User: The target is an FMN-binding protein from Actinomycetes, related to pyridoxamine 5'-phosphate oxidase: MTTTRDEPHGKLPADHIAFLSGRRLGHLVTLRPNGWPHISNVLYHVDADQPIIRISVTDDRVKVRNLRQDPRAVLHVDGPDGWTWLAAEGIAELSPVAAQPDDPTVDELAEIYRSIRGEDHPDWSEFRTAMVAEKRLVLRIHIRRTYGLLRR

The starting nanobody, numbered sequentially along its chain: QVQLQESGGGLVQAGESLRLSCAASGGISSRFVMGWFRQAPGKEREFVASISQFLGLTYAMDFVKGRFTISRDNSKNTLYLQMNSLKPEDTAVYYCAAAKYWDVIGEEEEYDYWGQGTQVTVSS

Computed backbone of the complex, before any changes:
């Protein structure tokens, strides 16, 4: 028997979510068609109250191609002291590619940018145009489990 | 076409400083990430530091923390690496690189354009 409607969904340790939301840099692991992992640095955002990792990516990257074939992903995040770390395992969802400056994909990309930078872009019109020109999309990882070593 | 040319390398004694420059031409924009890599004899090329003007962020490896400062002058299309308190372990060919995507960090394969490199030699 697998998970049913009667089982809890998406509950993750609050300290694990807090650890993720306090960082911006991680190592994203995706699966190549031959089964070998692909690992890349990513800037990401996680709201403290949501188990979803959001990443701005371009449509032509290896990580995107991998996730279109196999949506399993792991984000590994280091802590500040070199001993602590966390892995967030989940299922990826890809937004539509940004097509117009005012579409919902670009709205979400702008929110990710603001969260990572910590302030508004100095020219949102330029930002929105660039997202379309770069063929950007949102990579969402719906977190299913976390594991690691947190310092207490 | 984007072209990168490093300068400012040379021979210095341990504890001294150098400033590397990288002149960029051929249509580089503020959305490009620019960075420095280095390759010591017998070792693989490694990331040193990068700057993303689009995000307003810089990144640097721990082994250069507090000693190296990356900066960019958009009016001159020039990237700098200020290297203070140099150690013999910093001896390497230093490469300037640029990536067209603003969210690139330190992954060598994500950088699209490369300079020829400049030698830095730090004697003990």
């Amino acid at each position: 028997m697998t998970t049913t409607r009667d089982e809890p969904h998406g509950k993750l340790p609050a300290d694990h979510i807090a650890f993720l939301s306090g960082r911006r840099l991680g190592h994203l692991v995706t699966l190549r068609p031959n089964g070998w992992p692909h690992i890349s640095n990513v800037l990401y955002h996680v709201d403290a109250d949501q188990p979803i990792i959001r990443i701005s990516v371009t449509d032509d990257r290896v990580k995107v191609r991998n996730l279109r074939q196999d949506p399993r992903a792991v984000l590994h995040v280091d802590g500040p002291d070199g001993w602590t770390w966390l892995a967030a395992e989940g299922i990826a969802e890809l937004s539509p590619v940004a097509a117009q400056p005012d579409d919902p994909t670009v709205d979400e990309l702008a929110e990710i940018y603001r969260s990572i930078r910590g302030e508004d872009h100095p020219d949102w019109s330029e930002f929105r145009t660039a997202m379309v020109a770069e063929k950007r999309l949102v990579l969402r990882i719906h977190i299913r489990r976390t594991y690691g070593l947190l310092r207490r | 076409q984007v072209q990168l040319q490093e300068s400012g390398g040379g021979l210095v004694q341990a504890g001294e400083s150098l400033r590397l420059s990288c002149a960029a031409s051929g249509g580089i924009s503020s959305r490009f990430v620019m960075g420095w890599f280095r390759q010591a004899p017998g070792k693989e090329r490694e990331f040193v530091a990068s700057i993303s003007q689009f995000l307003g962020l810089t990144y640097a490896m721990d082994f250069v923390k507090g000693r190296f400062t990356i900066s960019r002058d958009n009016s001159k299309n020039t990237l700098y690496l200020q290297m203070n308190s140099l150690k013999p372990e910093d001896t390497a060919v230093y490469y300037c690189a640029a990536a067209k995507y603003w969210d690139v960090i330190g992954e060598e394969e994500e950088y699209d354009y490369w300079g020829q490199g400049t030698q830095v030699t730090v004697s003990s």

Advisor: Structures and changes in binding here are all computed predictions, not laboratory measurements.

User: The first candidate has histidine in place of the binder's Leu55, in CDR2, and arginine in place of Glu107, in CDR3. How do they alter the predicted interaction?

Advisor: The starting design, our template, has no reliable placement on the target, so neither old residue has known contacts. The predicted interaction is diminished. The candidate is also unplaced, and neither mutation can be blamed alone.

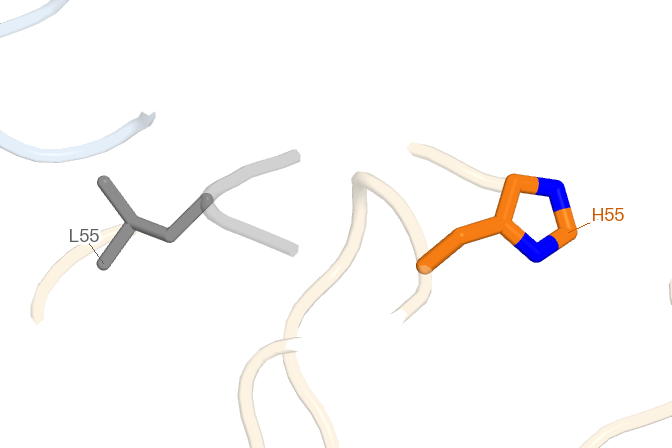
Histidine (orange) in place of Leu55 (gray), with the old binder overlaid on the new pose and no target residue, otherwise blue, near enough to draw. The close-ups each come from a single predicted structure, whose polar contacts are dashed; the discussion ignores those that don't recur across predictions.

User: Does asparagine in place of Leu55, alone, raise predicted binding?

Advisor: It doesn't; it lowers it. The pose stays uncertain, but a small polar amide may be a poor substitute for a hydrophobic side chain here.

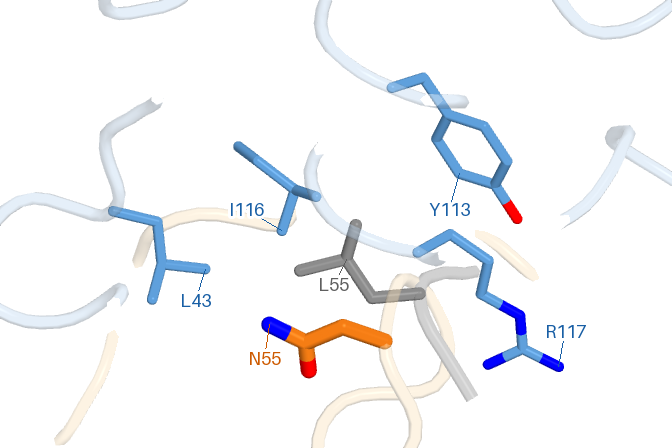
Asparagine in place of Leu55, with target Leu43, Tyr113, Ile116 and Arg117.

User: Is binding predicted to be better with serine in place of Arg31, in CDR1?

Advisor: No, about the same. Neither version docks convincingly, and the long, positive side chain seems dispensable in this template.

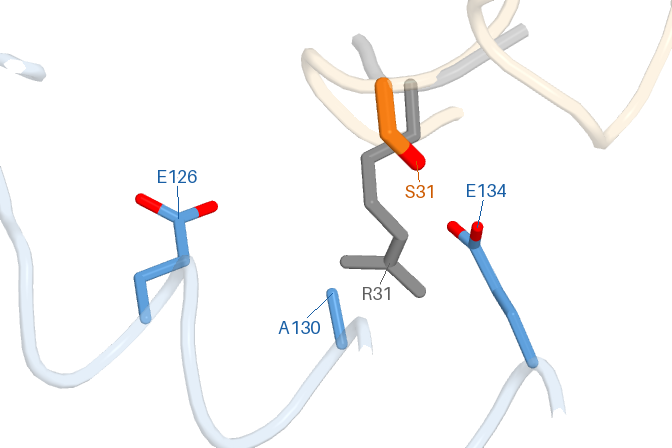
Serine in place of Arg31, with target Glu126, Ala130 and Glu134.

User: What verdict would you give proline in place of neighbouring Ser30?

Advisor: Neutral; modelled binding is flat. Proline restricts the backbone, which CDR1 appears to tolerate, but the placement remains unresolved.

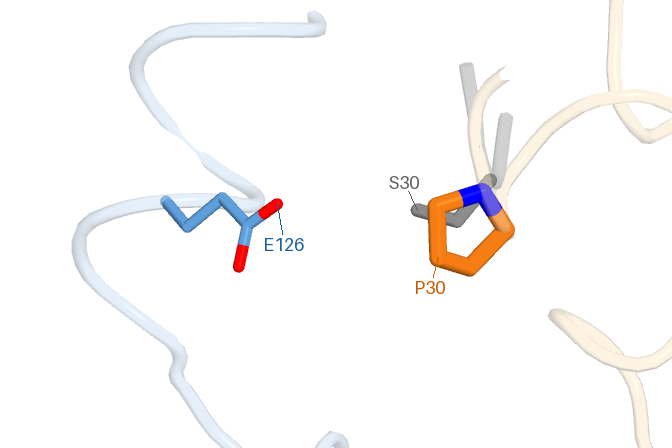
Proline in place of Ser30, with target Glu126.

User: How does phenylalanine in place of Leu55 alter the interaction?

Advisor: It is predicted to weaken, again without a dependable pose. Phenylalanine is hydrophobic too, so shape or size may also matter here.

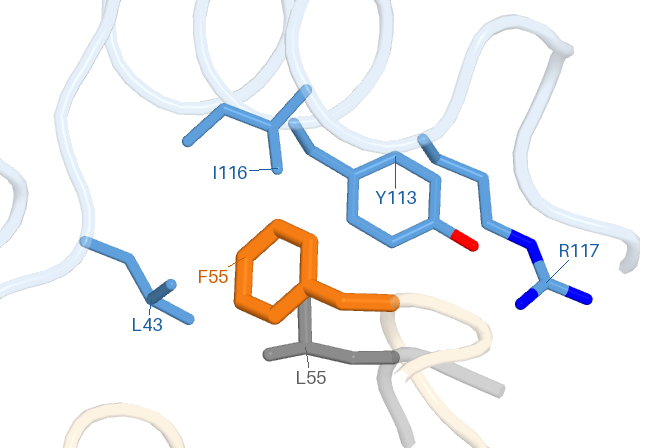
Phenylalanine in place of Leu55, with target Leu43, Tyr113, Ile116 and Arg117.

User: Say whether isoleucine in place of Phe54, in CDR2, raises modelled binding.

Advisor: It doesn't; predicted binding falls. There are no trustworthy contacts to compare, though the flat aromatic ring may offer something a branched chain cannot.

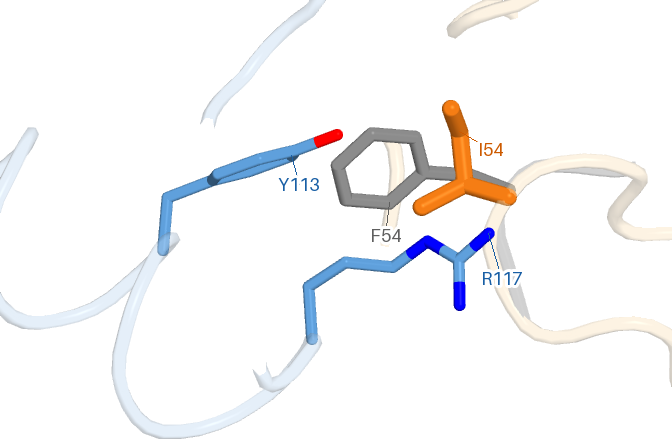
Isoleucine in place of Phe54, the old binder overlaid on the new pose, with target Tyr113 and Arg117.

User: Is the binder expected to do better with methionine in place of Leu55?

Advisor: No, about the same in the prediction, so leucine stays. This candidate does have a credible pose, with Met55 against the target's strand residue Leu43 and helix residues Tyr113, Ile116 and Arg117. That largely hydrophobic patch plausibly suits a flexible, nonpolar chain.

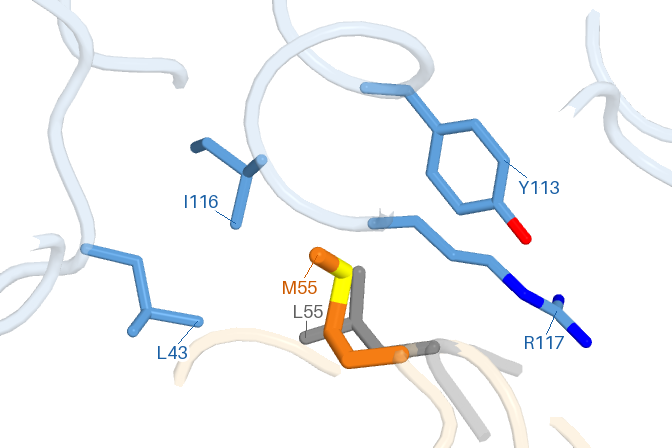
Methionine in place of Leu55, with target Leu43, Tyr113, Ile116 and Arg117.

User: What is the verdict on aspartate in place of Gly56, in CDR2?

Advisor: Unfavourable; computed binding goes down. Neither version is reliably placed. The loop may need glycine's backbone freedom, or the charge may be unwelcome.

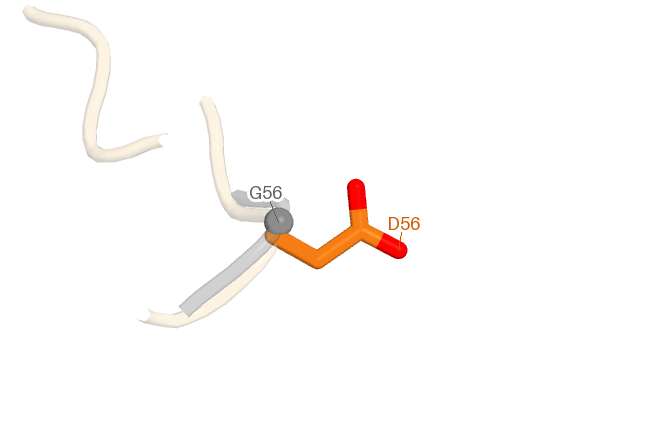
Aspartate in place of Gly56, the old binder overlaid on the new pose, with no target residue near enough to draw.

User: State how proline in place of Leu55 alters the interaction.

Advisor: The modelled interaction is diminished, and the pose is uncertain. Proline has less reach than leucine and might distort CDR2.

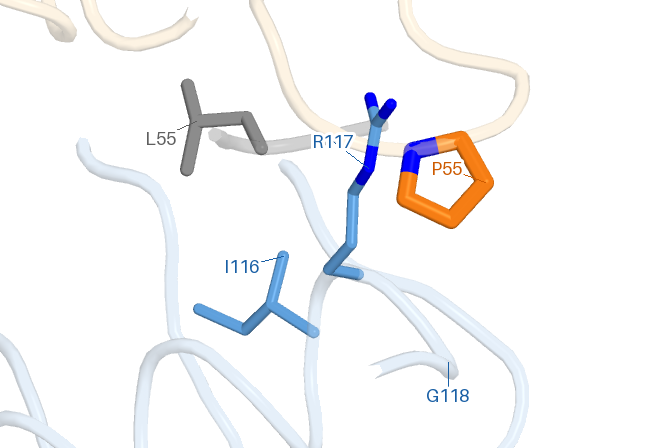
Proline in place of Leu55, the old binder overlaid on the new pose, with target Ile116, Arg117 and Gly118.

User: Do leucine in place of Arg31 and glutamine in place of Leu57, in CDR2, together raise computed binding?

Advisor: They don't; they are predicted to lower it, with no clear docking. Serine's neutrality at 31 casts some suspicion on the polar Gln57, but neither mutation is isolated.

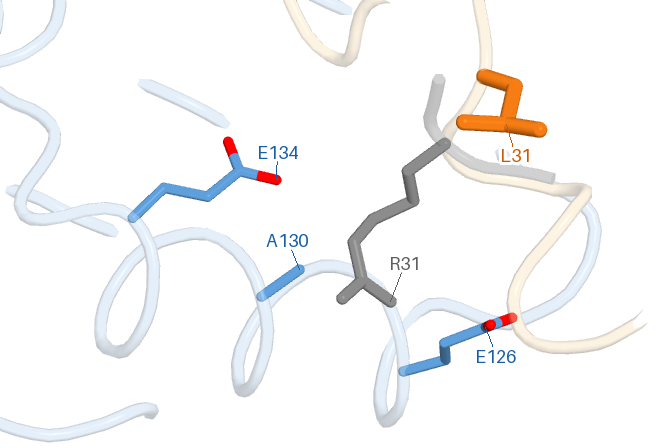
Leucine in place of Arg31, with target Glu126, Ala130 and Glu134.

User: Is predicted binding better with leucine in place of Asp103, in CDR3?

Advisor: No, it is expected to be worse. Losing the negative charge may matter, but there are no reliable contacts to confirm that.

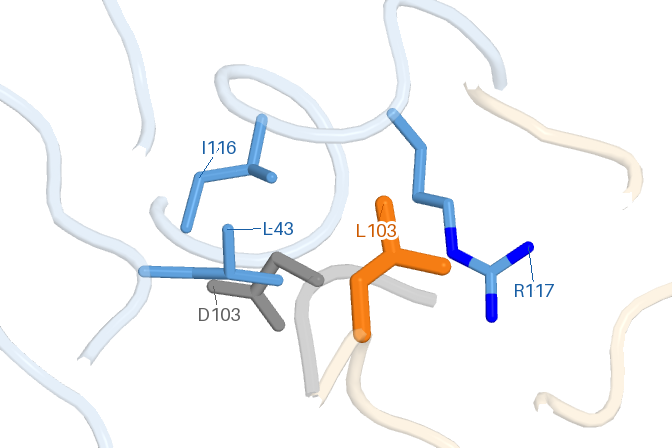
Leucine in place of Asp103, the old binder overlaid on the new pose, with target Leu43, Ile116 and Arg117.

User: What verdict would you give valine in place of Ile105 with aspartate in place of Glu107, both in CDR3?

Advisor: Favourable; predicted binding goes up, and this becomes the template. The binder now docks convincingly. Val105 rests on the target's strand residues Leu25 and Leu43, while Asp107 lies against Ser40 and Asn41 and hydrogen-bonds to Asn41, including its backbone. Each mutation shortens a side chain while keeping its character, perhaps letting CDR3 sit closer. Neither can take the credit alone.

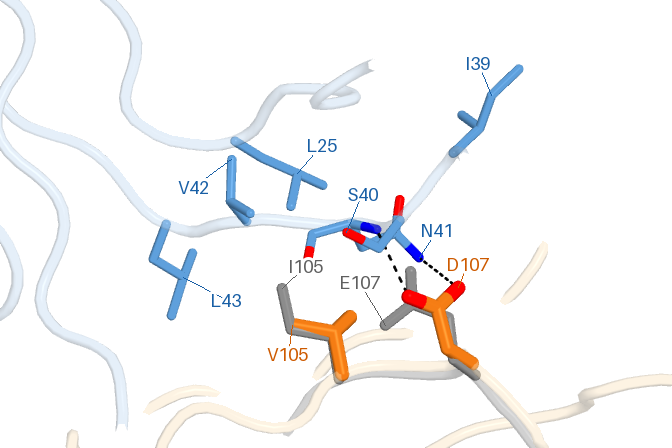
Valine in place of Ile105 and aspartate in place of Glu107, with target Leu25, Ile39, Ser40, Asn41, Val42 and Leu43.

User: How does tryptophan in place of Tyr101, in CDR3, alter the interaction?

Advisor: Tyr101 lies against the target's Thr58, Asp60, Arg61 and Glu134, hydrogen-bonding to Asp60. With tryptophan, the predicted interaction is diminished. It keeps the other partners but loses Asp60, so this polar patch may prefer tyrosine's hydroxyl and smaller ring.

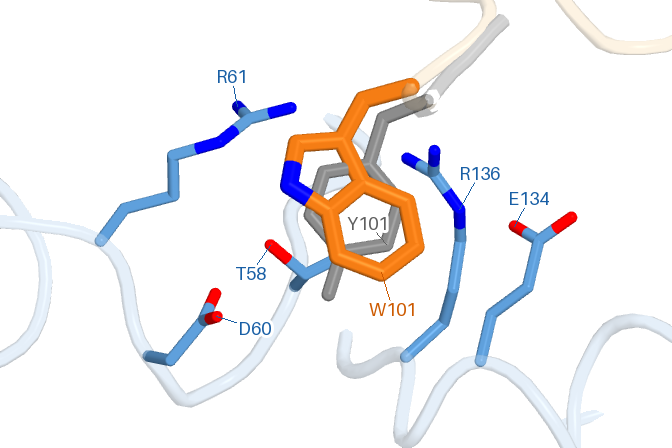
Tryptophan in place of Tyr101, with target Thr58, Asp60, Arg61, Glu134 and Arg136.

User: Say whether tyrosine in place of Gln53 with tryptophan in place of Leu55, both in CDR2, raises modelled binding.

Advisor: In the template, Gln53 just grazes the target's Arg117 and Leu55 leans on Tyr113. The pair lowers predicted binding, and the pose becomes unreliable. The rings may crowd the helix, which would fit phenylalanine's result at 55, but their effects cannot be separated.

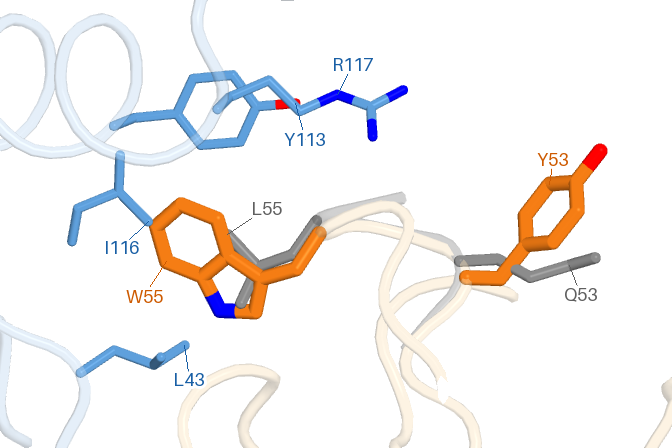
Tyrosine in place of Gln53 and tryptophan in place of Leu55, with target Leu43, Tyr113, Ile116 and Arg117.

User: Is the binder predicted to bind better with tryptophan in place of Phe54?

Advisor: Phe54 sits against the target's Tyr113, His121 and Phe127, with backbone hydrogen bonds to Tyr113 and Arg117. The tryptophan candidate is predicted to bind far better, and becomes the template. Trp54 keeps those bonds and packs against loop residue His121 and helix residues Glu126, Phe127 and Ala130, no longer against Tyr113. The broader ring probably fills this site more completely. Elsewhere, binder Trp102 gains contact with target Phe127, while binder Tyr101 leaves target Arg61 and binder Glu109 loses its hydrogen bond to target His38.

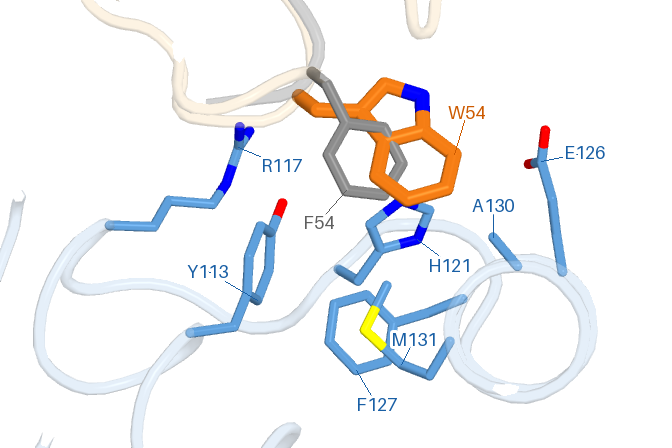
Tryptophan in place of Phe54, with target Tyr113, Arg117, His121, Glu126, Phe127, Ala130 and Met131.

User: And the verdict on tyrosine in place of Trp102, in CDR3?

Advisor: Trp102 nestles against the target's Tyr113, Phe127, Met131 and Arg136, and hydrogen-bonds to Glu134. The mutation is favourable; modelled binding goes up, and it is carried forward. Tyr102 keeps the packing but not the hydrogen bond, and binder Asp103 loses a salt bridge to target Arg61. These contacts don't explain the gain. Possibly the smaller ring fits more easily alongside Trp54, which also touches Phe127.

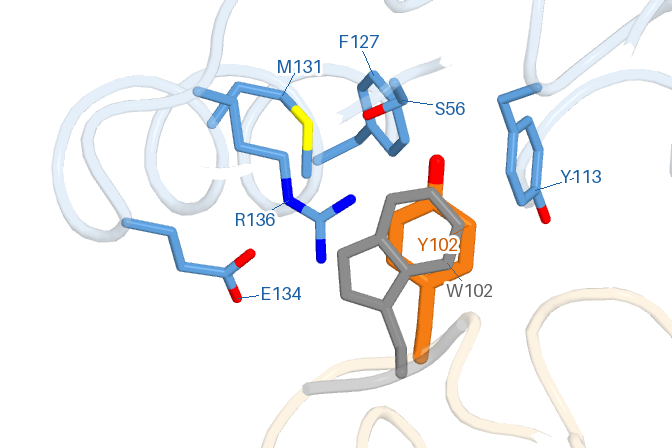
Tyrosine in place of Trp102, with target Ser56, Tyr113, Phe127, Met131, Glu134 and Arg136.

User: State how leucine in place of Trp54 alters the interaction.

Advisor: Trp54 contacts the target's His121, Glu126, Phe127 and Ala130, and its backbone bonds to Tyr113 and Arg117. With leucine, the predicted interaction is greatly diminished and no dependable pose remains. Together with the isoleucine result, this suggests the site needs a broad aromatic surface.

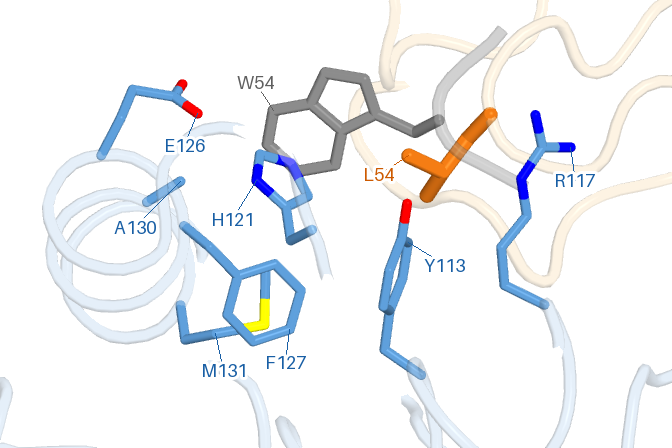
Leucine in place of Trp54, with target Tyr113, Arg117, His121, Glu126, Phe127, Ala130 and Met131.

User: Does isoleucine in place of Leu55 raise computed binding?

Advisor: Leu55 now touches the target's Tyr113 and Ile116. Isoleucine lowers predicted binding, although it keeps these partners and adds Leu43. The contacts don't account for the drop; branching next to the backbone, absent in leucine and methionine, may strain the loop.

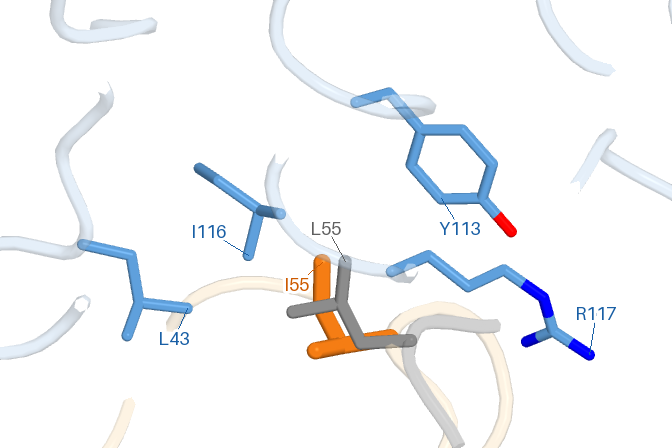
Isoleucine in place of Leu55, with target Leu43, Tyr113, Ile116 and Arg117.

User: Which design is best overall?

Advisor: The template carrying Trp54, Tyr102, Val105 and Asp107, which has a confidently modelled interface and is predicted to bind far better than the start: QVQLQESGGGLVQAGESLRLSCAASGGISSRFVMGWFRQAPGKEREFVASISQWLGLTYAMDFVKGRFTISRDNSKNTLYLQMNSLKPEDTAVYYCAAAKYYDVVGDEEEYDYWGQGTQVTVSS

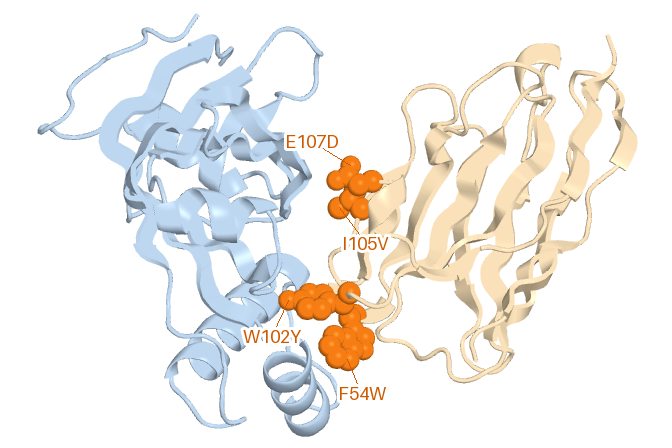
The final complex, target pale blue and binder pale orange, with side chains that differ from the start as orange spheres.

User: What does this target want from a binder?

Advisor: The predictions favour an aromatic core around the target's Tyr113 and Phe127. Binder position 54 does best with tryptophan, its ring against His121 and Phe127 and its backbone bonded to Tyr113 and Arg117. Position 55 suits leucine, against Tyr113 and Ile116, with methionine comparable in the starting design. Tyrosine is preferred to tryptophan both at 102, against Tyr113, Phe127, Met131 and Arg136, and at 101, against Thr58, Arg61 and Glu134, though the Asp60 hydrogen bond is absent from the final model.

Further along CDR3, the predictions favour the shorter pairing of Val105, on the target's Leu43, and Asp107, hydrogen-bonded to Asn41. Binder Leu57 and Tyr59 rest on target Arg24 and Leu25, respectively. Salt bridges join binder Asp103 to target Arg136, binder Glu110 to target Arg61, and binder Arg31 to target Glu134, although Arg31 was replaceable in the starting design.

The predictions argue against aliphatic side chains at binder position 54, against polar, aromatic, proline or isoleucine replacements at 55, and, on the weaker evidence of uncertain poses, against aspartate at 56 and leucine at 103.